# Nanobody substitutions against a HicB-like antitoxin domain

The starting design was a nanobody (VHH) modelled with CDR2 and CDR3 against the strands and a neighboring helix of its target, a HicB-like antitoxin of toxin-antitoxin system domain-containing protein. All structures and binding effects here were computed from modelled interfaces, and none was measured.

Target sequence: MKKHYKTLFEPQDEGGYTVTVPSLPGCISEGDSFDEALANIKEAIALYIESLKADGLPAPEENHLFLEIETYIEETTGA

Starting nanobody: QVQLQESGGGLVQAGGSLRLSCAASGSSLRLYAMGWYRQAPGKEREFVAGIFGERYRFYADSVKGRFTISRDNDTVYLQMNSLKPEDTAVYYCAADSSRSAVFYLGWDYWGQGTQVTVSS

The two are predicted to dock like this:
Amino acid sequence: MKKHYKTLFEPQDEGGYTVTVPSLPGCISEGDSFDEALANIKEAIALYIESLKADGLPAPEENHLFLEIETYIEETTGA
Amino acid sequence: QVQLQESGGGLVQAGGSLRLSCAASGSSLRLYAMGWYRQAPGKEREFVAGIFGERYRFYADSVKGRFTISRDNDTVYLQMNSLKPEDTAVYYCAADSSRSAVFYLGWDYWGQGTQVTVSS
């Protein structure tokens, strides 16, 4: 069954990514590349969901709203 | 092969503070996740706080704002402020070398525990 999860990929200083899943608290992975981090978070998500099913708990639903907004900010100049 | 040793437990009055430490030894692998669990008499072991890498921190709702987790390499710390009698438990250090963590699941390595007792 195909499920969709929003994820946050944070680039690491050394390259690669750390990945979290806002709808699944405490689900986190990292990888040395985008593809590795993606594979690792997929495995972590699957484990998270399997453990919920084993405990008889419902899968969380994604209810986060992500918005891009426009606002004005003051610009600092060195002159 | 990894051994975890907790320290810093003890007896403290409500409103007080304690700092727990846990040092890992015997591992040639990086411990990506480190954290703390606790178990009060007659209750199941529960997650308290975890850190993944150096800066990704997670807390149980019951301790948010009062407890702070930090680490220095393979040593993890738990600063416990504004302690309550409900915080009385044996606190266990835990660690994992996997590049992924699901903090409420079982971990590879566990300490023997340190008693924290908060009196009113």
């Amino acid at each position: 069954m195909k499920k969709h999860y929003k994820t946050l990929f944070e680039p690491q200083d050394e390259g690669g990514y750390t990945v979290t899943v806002p709808s699944l608290p405490g689900c986190i992975s990292e990888g040395d590349s985008f593809d590795e981090a993606l594979a690792n978070i997929k495995e972590a998500i699957a484990l998270y969901i399997e453990s919920l099913k084993a405990d008889g708990l419902p899968a969380p639903e994604e209810n986060h709203l992500f918005l891009e907004i426009e606002t004005y900010i003051e610009e600092t100049t060195g002159a | 092969q990894v051994q975890l040793q907790e320290s810093g437990g003890g007896l403290v009055q409500a409103g007080g503070s304690l700092r727990l430490s846990c040092a890992a030894s015997g591992s040639s692998l990086r411990l990506y996740a480190m954290g703390w669990y606790r178990q009060a008499p007659g209750k199941e072991r529960e997650f308290v706080a975890g850190i993944f890498g150096e800066r990704y921190r997670f807390y149980a709702d019951s301790v948010k704002g009062r407890f702070t987790i930090s680490r220095d390499n393979d040593t993890v710390y738990l600063q416990m402020n504004s302690l309550k009698p409900e915080d009385t438990a044996v606190y266990y250090c835990a660690a994992d070398s996997s590049r992924s963590a699901v903090f409420y699941l079982g971990w590879d390595y566990w300490g023997q525990g340190t008693q924290v007792t908060v009196s009113s």

Numbering runs sequentially along each chain, without an antibody scheme. In CDR3, binder Arg99, Ala101 and Phe103 made backbone hydrogen bonds to target Glu30, Ile28 and Gly26, while binder Val102, Tyr104 and Leu105 met the helix. CDR2 covered the strands, and CDR1 reached target Glu30. Each step substituted binder residues in the template, the best design so far, and was compared with it.

Step 1. The CDR3 variant with p.Ser100Leu, p.Ala101Leu, p.Phe103Ser and p.Leu105Thr scored below the template. It could not be placed reliably. The original residues had touched target Gly26, Ile28, Ser29, Leu47 and Ser51. Leucines may have crowded the backbone pairing, while the smaller polar residues offered less surface for packing.

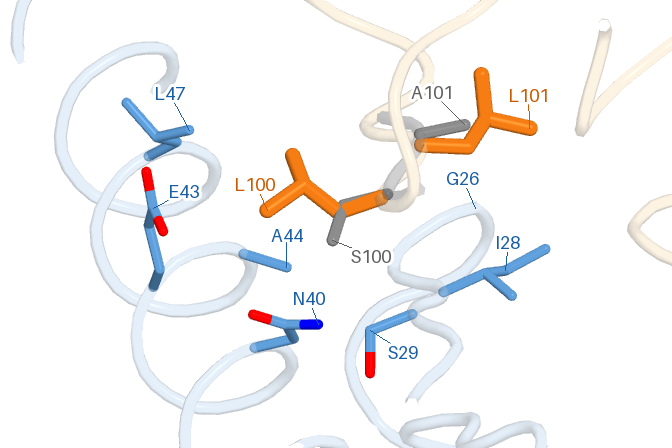
Binder p.Ser100Leu and p.Ala101Leu near target Ile28, Ser29 and Asn40, with old side chains gray, new ones orange and target residues blue. The close-ups each come from a single predicted structure, whose polar contacts are dashed; the description keeps to bonds found in a majority of the models.

Step 2. Together, p.Tyr32Arg in CDR1 and p.Phe52Leu in CDR2 were disfavored by the calculation, and the pose was uncertain. Binder Tyr32 had hydrogen-bonded to target Glu30, and binder Phe52 had lain across target Ile28, Ser29 and Glu30. Leucine may have covered that stretch less well than a flat ring.

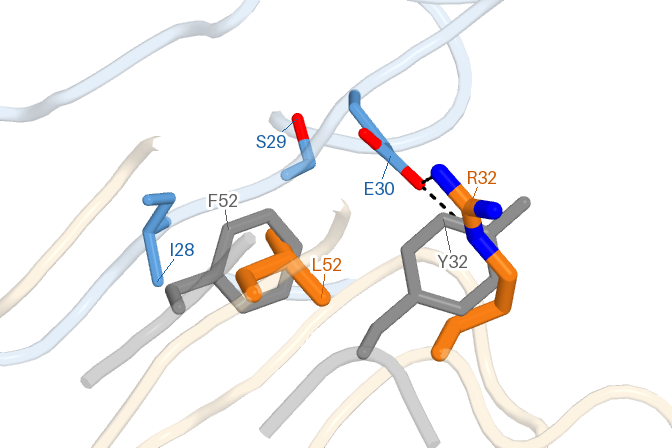
Binder p.Phe52Leu and p.Tyr32Arg beside target Ile28, Ser29 and Glu30.

Step 3. Pairing p.Phe52Glu with p.Arg99Leu was predicted to be very damaging. No dependable pose emerged. Binder Arg99 had formed salt bridges with target Glu30, Asp32 and Glu36, so the pair removed a positive charge and added a negative one beside an acidic surface, probably a poor match.

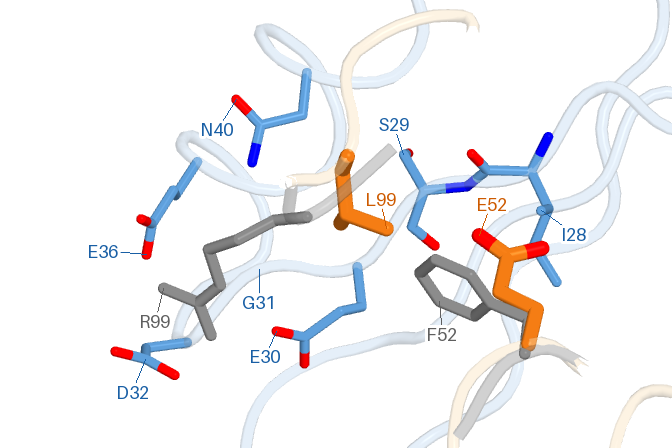
Binder p.Arg99Leu and p.Phe52Glu, laid onto the earlier pose, near target Glu30, Asp32 and Glu36.

Step 4. With p.Phe52Val and p.Val102Ile, the design scored far below the template. Its placement was unresolved. Isoleucine added just one carbon where binder Val102 had met target Tyr48, so losing the ring over target Ile28 seemed the likelier cause, though neither substitution was tested alone.

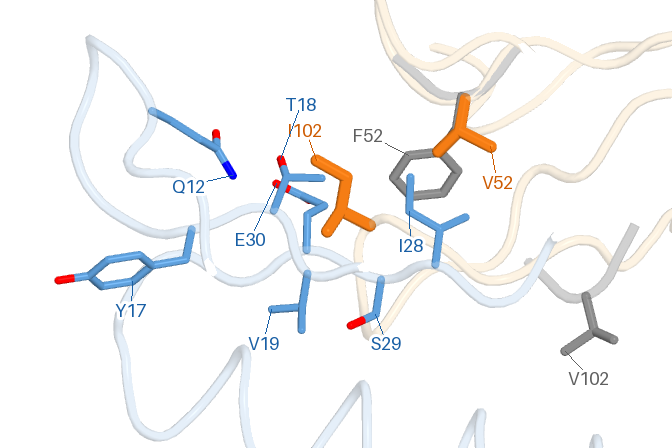
Binder p.Val102Ile and p.Phe52Val, laid onto the earlier pose, with target Thr18, Ile28 and Glu30.

Step 5. On introducing p.Tyr32Leu and p.Tyr104Phe, the modelled interface improved. Binder Leu32 still rested against target Glu30 without the hydrogen bond, and binder Phe104 stayed on target Tyr48. Binder Arg30 gained a salt bridge to target Glu30, perhaps given room by the smaller leucine, and binder Phe103 reached target Ile28. This became the template.

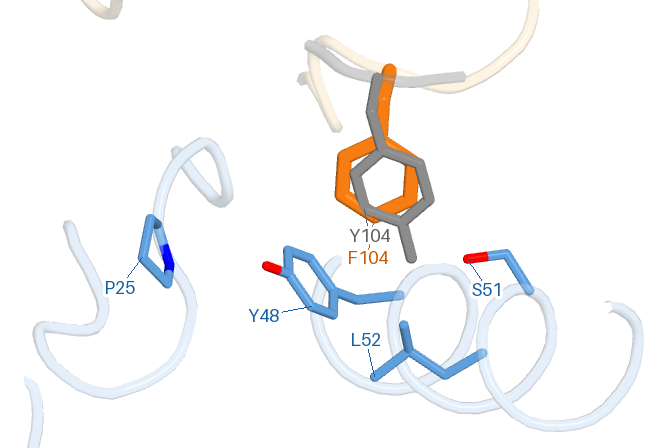
Binder p.Tyr104Phe near target Tyr48, Ser51 and Leu52.

Step 6. The combination of p.Leu32Lys, p.Arg99Pro and p.Leu105Tyr was inferior by the score. Binder Lys32 bridged to target Glu30, but binder Arg30 stopped doing so. Proline kept the backbone bond and touched target Asn40, yet lost arginine's salt bridges, plausibly the main cost. Binder Tyr105 retained leucine's contacts with target Leu47 and Ser51.

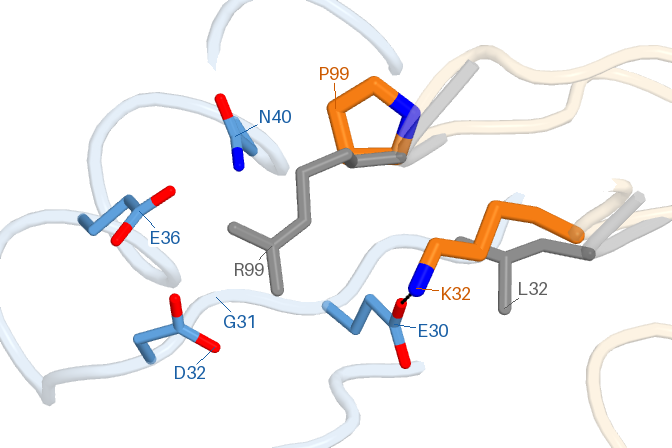
Binder p.Arg99Pro and p.Leu32Lys near target Glu30, Asp32 and Glu36.

Step 7. A variant carrying p.Gly53Arg, p.Ser97Thr and p.Phe103Leu was favored by the calculation. Where glycine had made no lasting contact, binder Arg53 in CDR2 lay against target Gln12 and bridged to Glu14 and Glu30. Binder Leu103 preserved the contacts with target Gly26 and Ile28, while Thr97 stayed off the interface. Binder Arg30 also reached target Glu14, and binder Ser100 gained hydrogen bonds to target Glu43 and the Asn40 backbone. Better charge pairing probably outweighed some lost CDR3 packing. All three were carried forward.

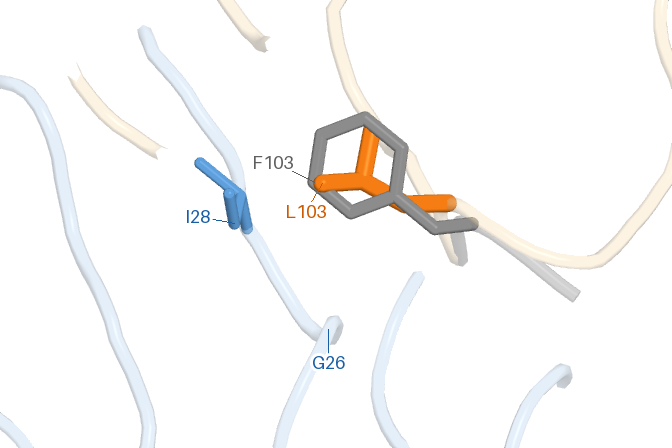
Binder p.Phe103Leu beside target Gly26 and Ile28.

Step 8. Under p.Phe52Asp and p.Phe58Met, both in CDR2, the modelled interface deteriorated sharply, leaving no trustworthy pose. The rings had covered target Ile28 to Glu30 and the Pro25–Gly26 loop, respectively. Besides covering less, aspartate may have been repelled by target Glu30.

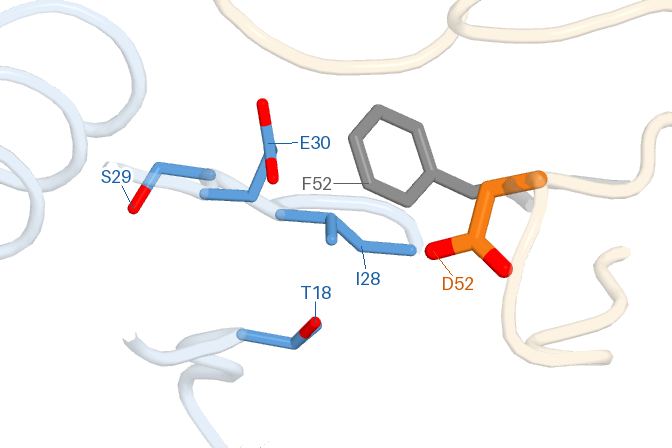
Binder p.Phe52Asp, laid onto the earlier pose, near target Ile28, Ser29 and Glu30.

Step 9. The calculation strongly disfavored p.Arg55Lys with p.Arg99Phe and p.Val102Gln. The binding position was uncertain. Lysine kept the charge that had paired with target Glu10, but phenylalanine could not replace the salt bridges of binder Arg99. Glutamine put a polar group where valine had met target Leu47 and Tyr48.

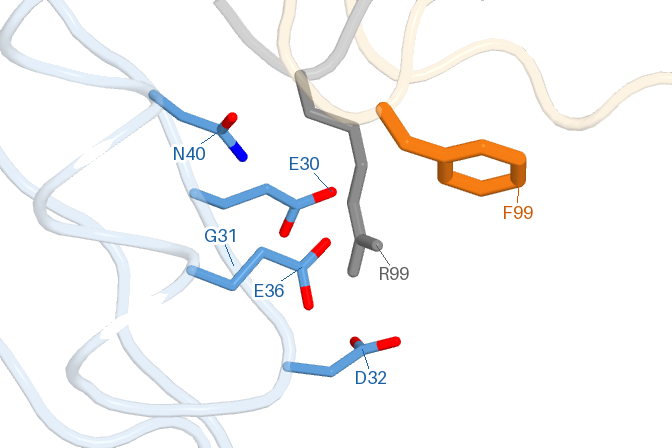
Binder p.Arg99Phe near target Glu30, Asp32 and Glu36.

Step 10. Combining p.Ser28Thr, p.Leu32Tyr, p.Arg53Gly and p.Phe104Pro gave a much inferior score. Glycine gave up the salt bridges to target Glu14 and Glu30, and proline left target Tyr48, so both charge pairing and helix packing suffered. Binder Tyr32 only grazed target Glu30, and binder position 28 remained out of contact.

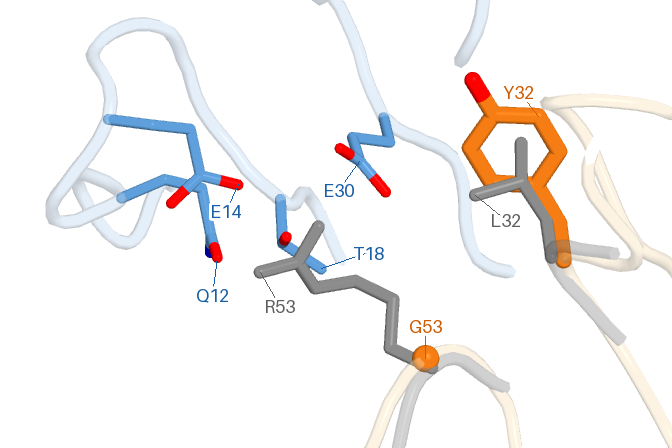
Binder p.Arg53Gly and p.Leu32Tyr near target Gln12, Glu14 and Glu30.

Step 11. The set p.Leu32His, p.Arg53Lys, p.Arg99Leu and p.Ser100Gln scored well below the template. Binder His32 added a hydrogen bond to target Glu30, and binder Lys53 kept its predecessor's salt bridges. However, binder Leu99 retained only packing and the backbone bond, and Gln100 lost the hydrogen bond to target Asn40. Those CDR3 losses probably dominated.

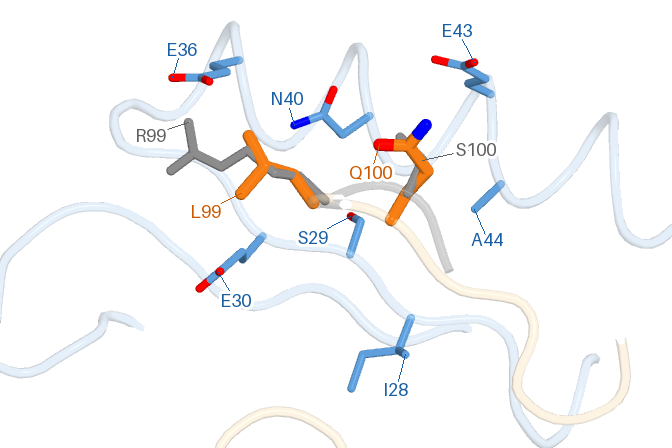
Binder p.Ser100Gln and p.Arg99Leu near target Glu30, Glu36, Asn40 and Glu43.

Step 12. Taken together, p.Leu32Tyr, p.Arg53Gly, p.Phe104Tyr and p.Leu105Ser were predicted to be highly damaging. The tyrosines maintained packing on target Glu30 and Tyr48, while serine lost touch with target Ser51. As in step 10, the salt bridges of binder Arg53 vanished along with that between binder Arg30 and target Glu14, suggesting that this acidic patch mattered.

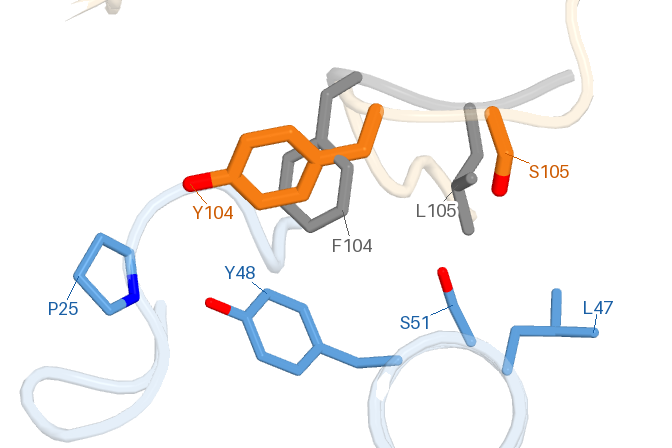
Binder p.Phe104Tyr and p.Leu105Ser near target Leu47, Tyr48 and Ser51.

Step 13. After p.Arg30Ser and p.Tyr56Leu, the modelled interface deteriorated greatly. Serine lost the salt bridges to target Glu14 and Glu30, and binder Arg53 also let go of target Glu14. Binder Tyr56 had hydrogen-bonded to target Glu10 and covered Thr18, Thr20 and Ile28. Leucine, shorter and lacking a hydroxyl, reached only the last of these.

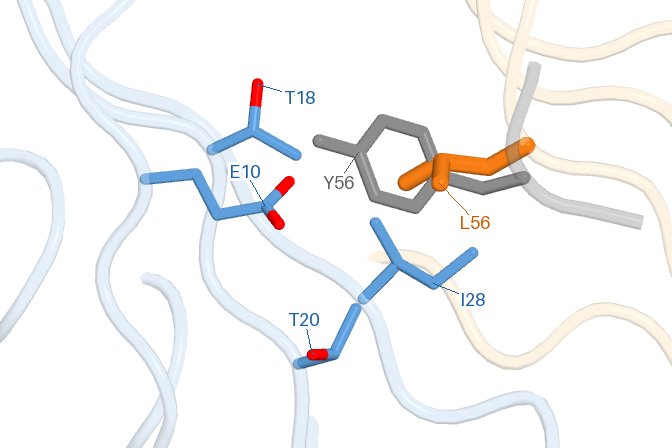
Binder p.Tyr56Leu near target Glu10, Thr18, Thr20 and Ile28.

Step 14. The variant with p.Ala33Ser, p.Phe58Tyr, p.Arg99Lys and p.Leu105Ala was superior by the score. Binder Lys99 kept the backbone bond and the salt bridges to target Asp32 and Glu36, though not the bridge to Glu30. Binder Tyr58 still covered target Pro25 and Gly26, binder Ala105 merely brushed target Ser51, and binder Ser33 made no stable contact. These contacts did not explain the gain. The variant became the template.

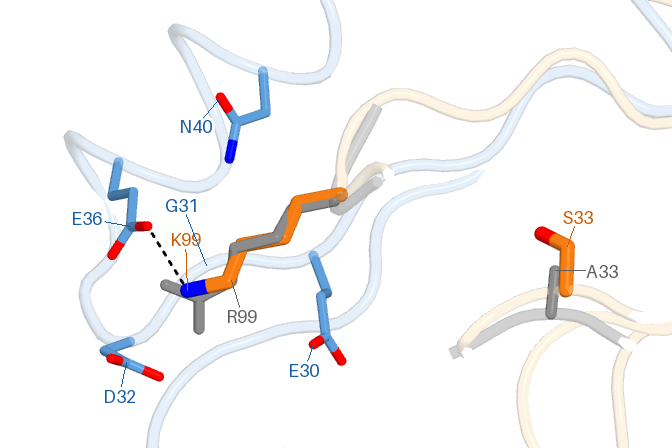
Binder p.Arg99Lys and p.Ala33Ser with target Glu30, Asp32 and Glu36.

Step 15. Adding p.Tyr56Leu and p.Ala101Leu put the score far below the template's. The model gave no reliable placement. The tyrosine hydroxyl that had bonded to target Glu10 was gone, and a bulky residue at binder position 101 may have disturbed its backbone pairing with target Ile28.

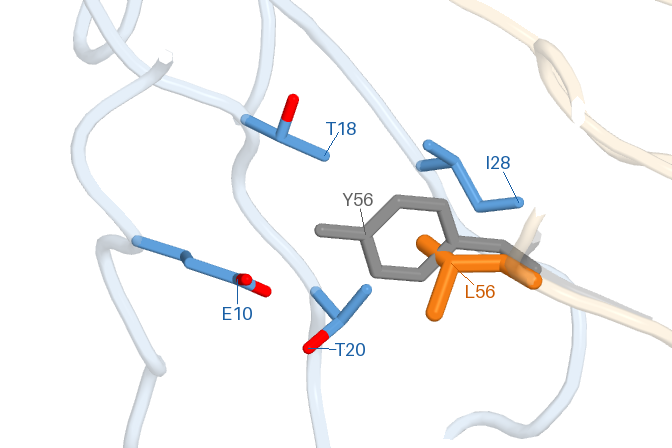
Binder p.Tyr56Leu beside target Glu10, Thr18, Thr20 and Ile28.

Step 16. Jointly, p.Leu32Ile, p.Tyr56Ile, p.Tyr58Asn and p.Ser100Lys were heavily disfavored by the calculation. Binder Ile32 scarcely reached target Glu30, binder Ile56 lost target Glu10 and Thr18, and binder Asn58 lost target Pro25. Lysine exchanged serine's hydrogen bonds for a salt bridge to target Glu43, which apparently could not offset the reduced coverage.

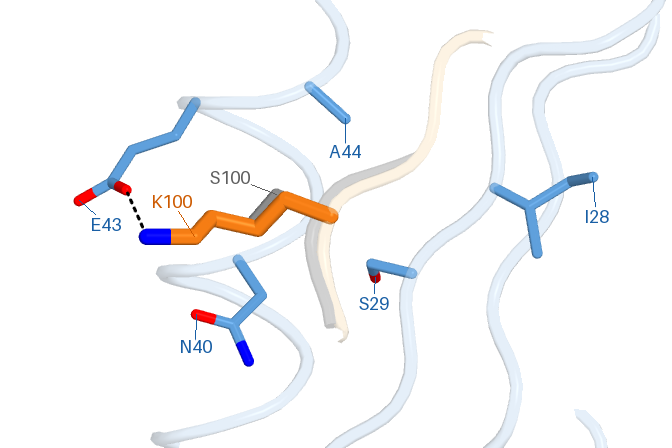
Binder p.Ser100Lys near target Asn40, Glu43 and Ala44.

Step 17. With p.Ser100Gly and p.Phe104Leu, the design was far inferior by the score. Glycine lost the hydrogen bonds to target Asn40 and Glu43 and may have loosened CDR3. Leucine still met target Tyr48 but no longer reached Leu52, so both substitutions reduced contact with the helix.

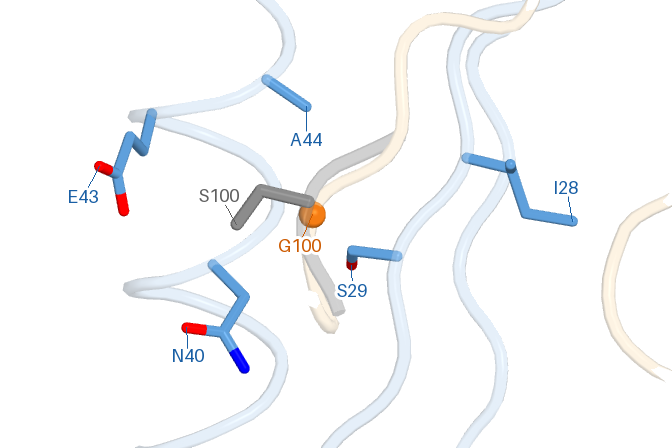
Binder p.Ser100Gly near target Asn40, Glu43 and Ala44.

The best design came from step 14. It scored far above the start, with a confidently predicted interface, and carried p.Tyr32Leu, p.Ala33Ser, p.Gly53Arg, p.Phe58Tyr, p.Ser97Thr, p.Arg99Lys, p.Phe103Leu, p.Tyr104Phe and p.Leu105Ala.

Final nanobody: QVQLQESGGGLVQAGGSLRLSCAASGSSLRLLSMGWYRQAPGKEREFVAGIFRERYRYYADSVKGRFTISRDNDTVYLQMNSLKPEDTAVYYCAADTSKSAVLFAGWDYWGQGTQVTVSS

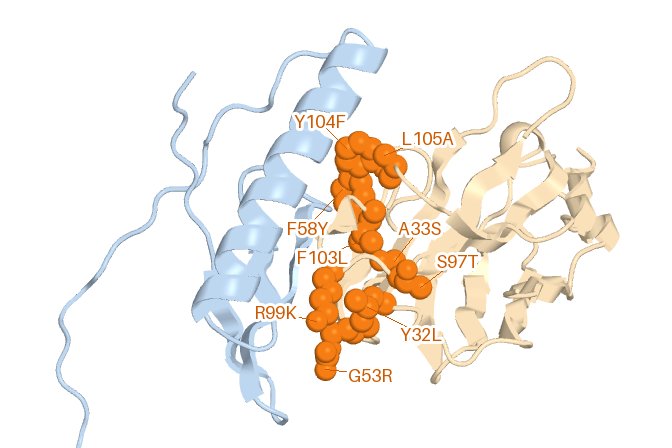
The whole final complex, with the target pale blue, the binder pale orange and side chains differing from the start as orange spheres.

Because substitutions came in groups, preferences at single positions remained inferences. The predictions favored positive charge at binder positions 30, 53, 55 and 99, facing target Glu10, Glu14, Glu30, Asp32 and Glu36. They also favored aromatic cover from binder Phe52, Tyr56 and Tyr58 over the target's strands and Pro25–Gly26 loop, with Leu32 against target Glu30.

In CDR3, the preferred arrangement paired the backbone at positions 99, 101 and 103 with the target, keeping alanine at 101 and a hydrophobic residue at 103. Small, polar binder Ser100 suited target Asn40 and Glu43, while binder Val102 and Phe104 suited target Leu47, Tyr48 and Leu52. The predictions argued against neutral residues at binder positions 30, 53 and 99, against removing the rings at 52, 56 and 104, and against glycine or bulk at 100.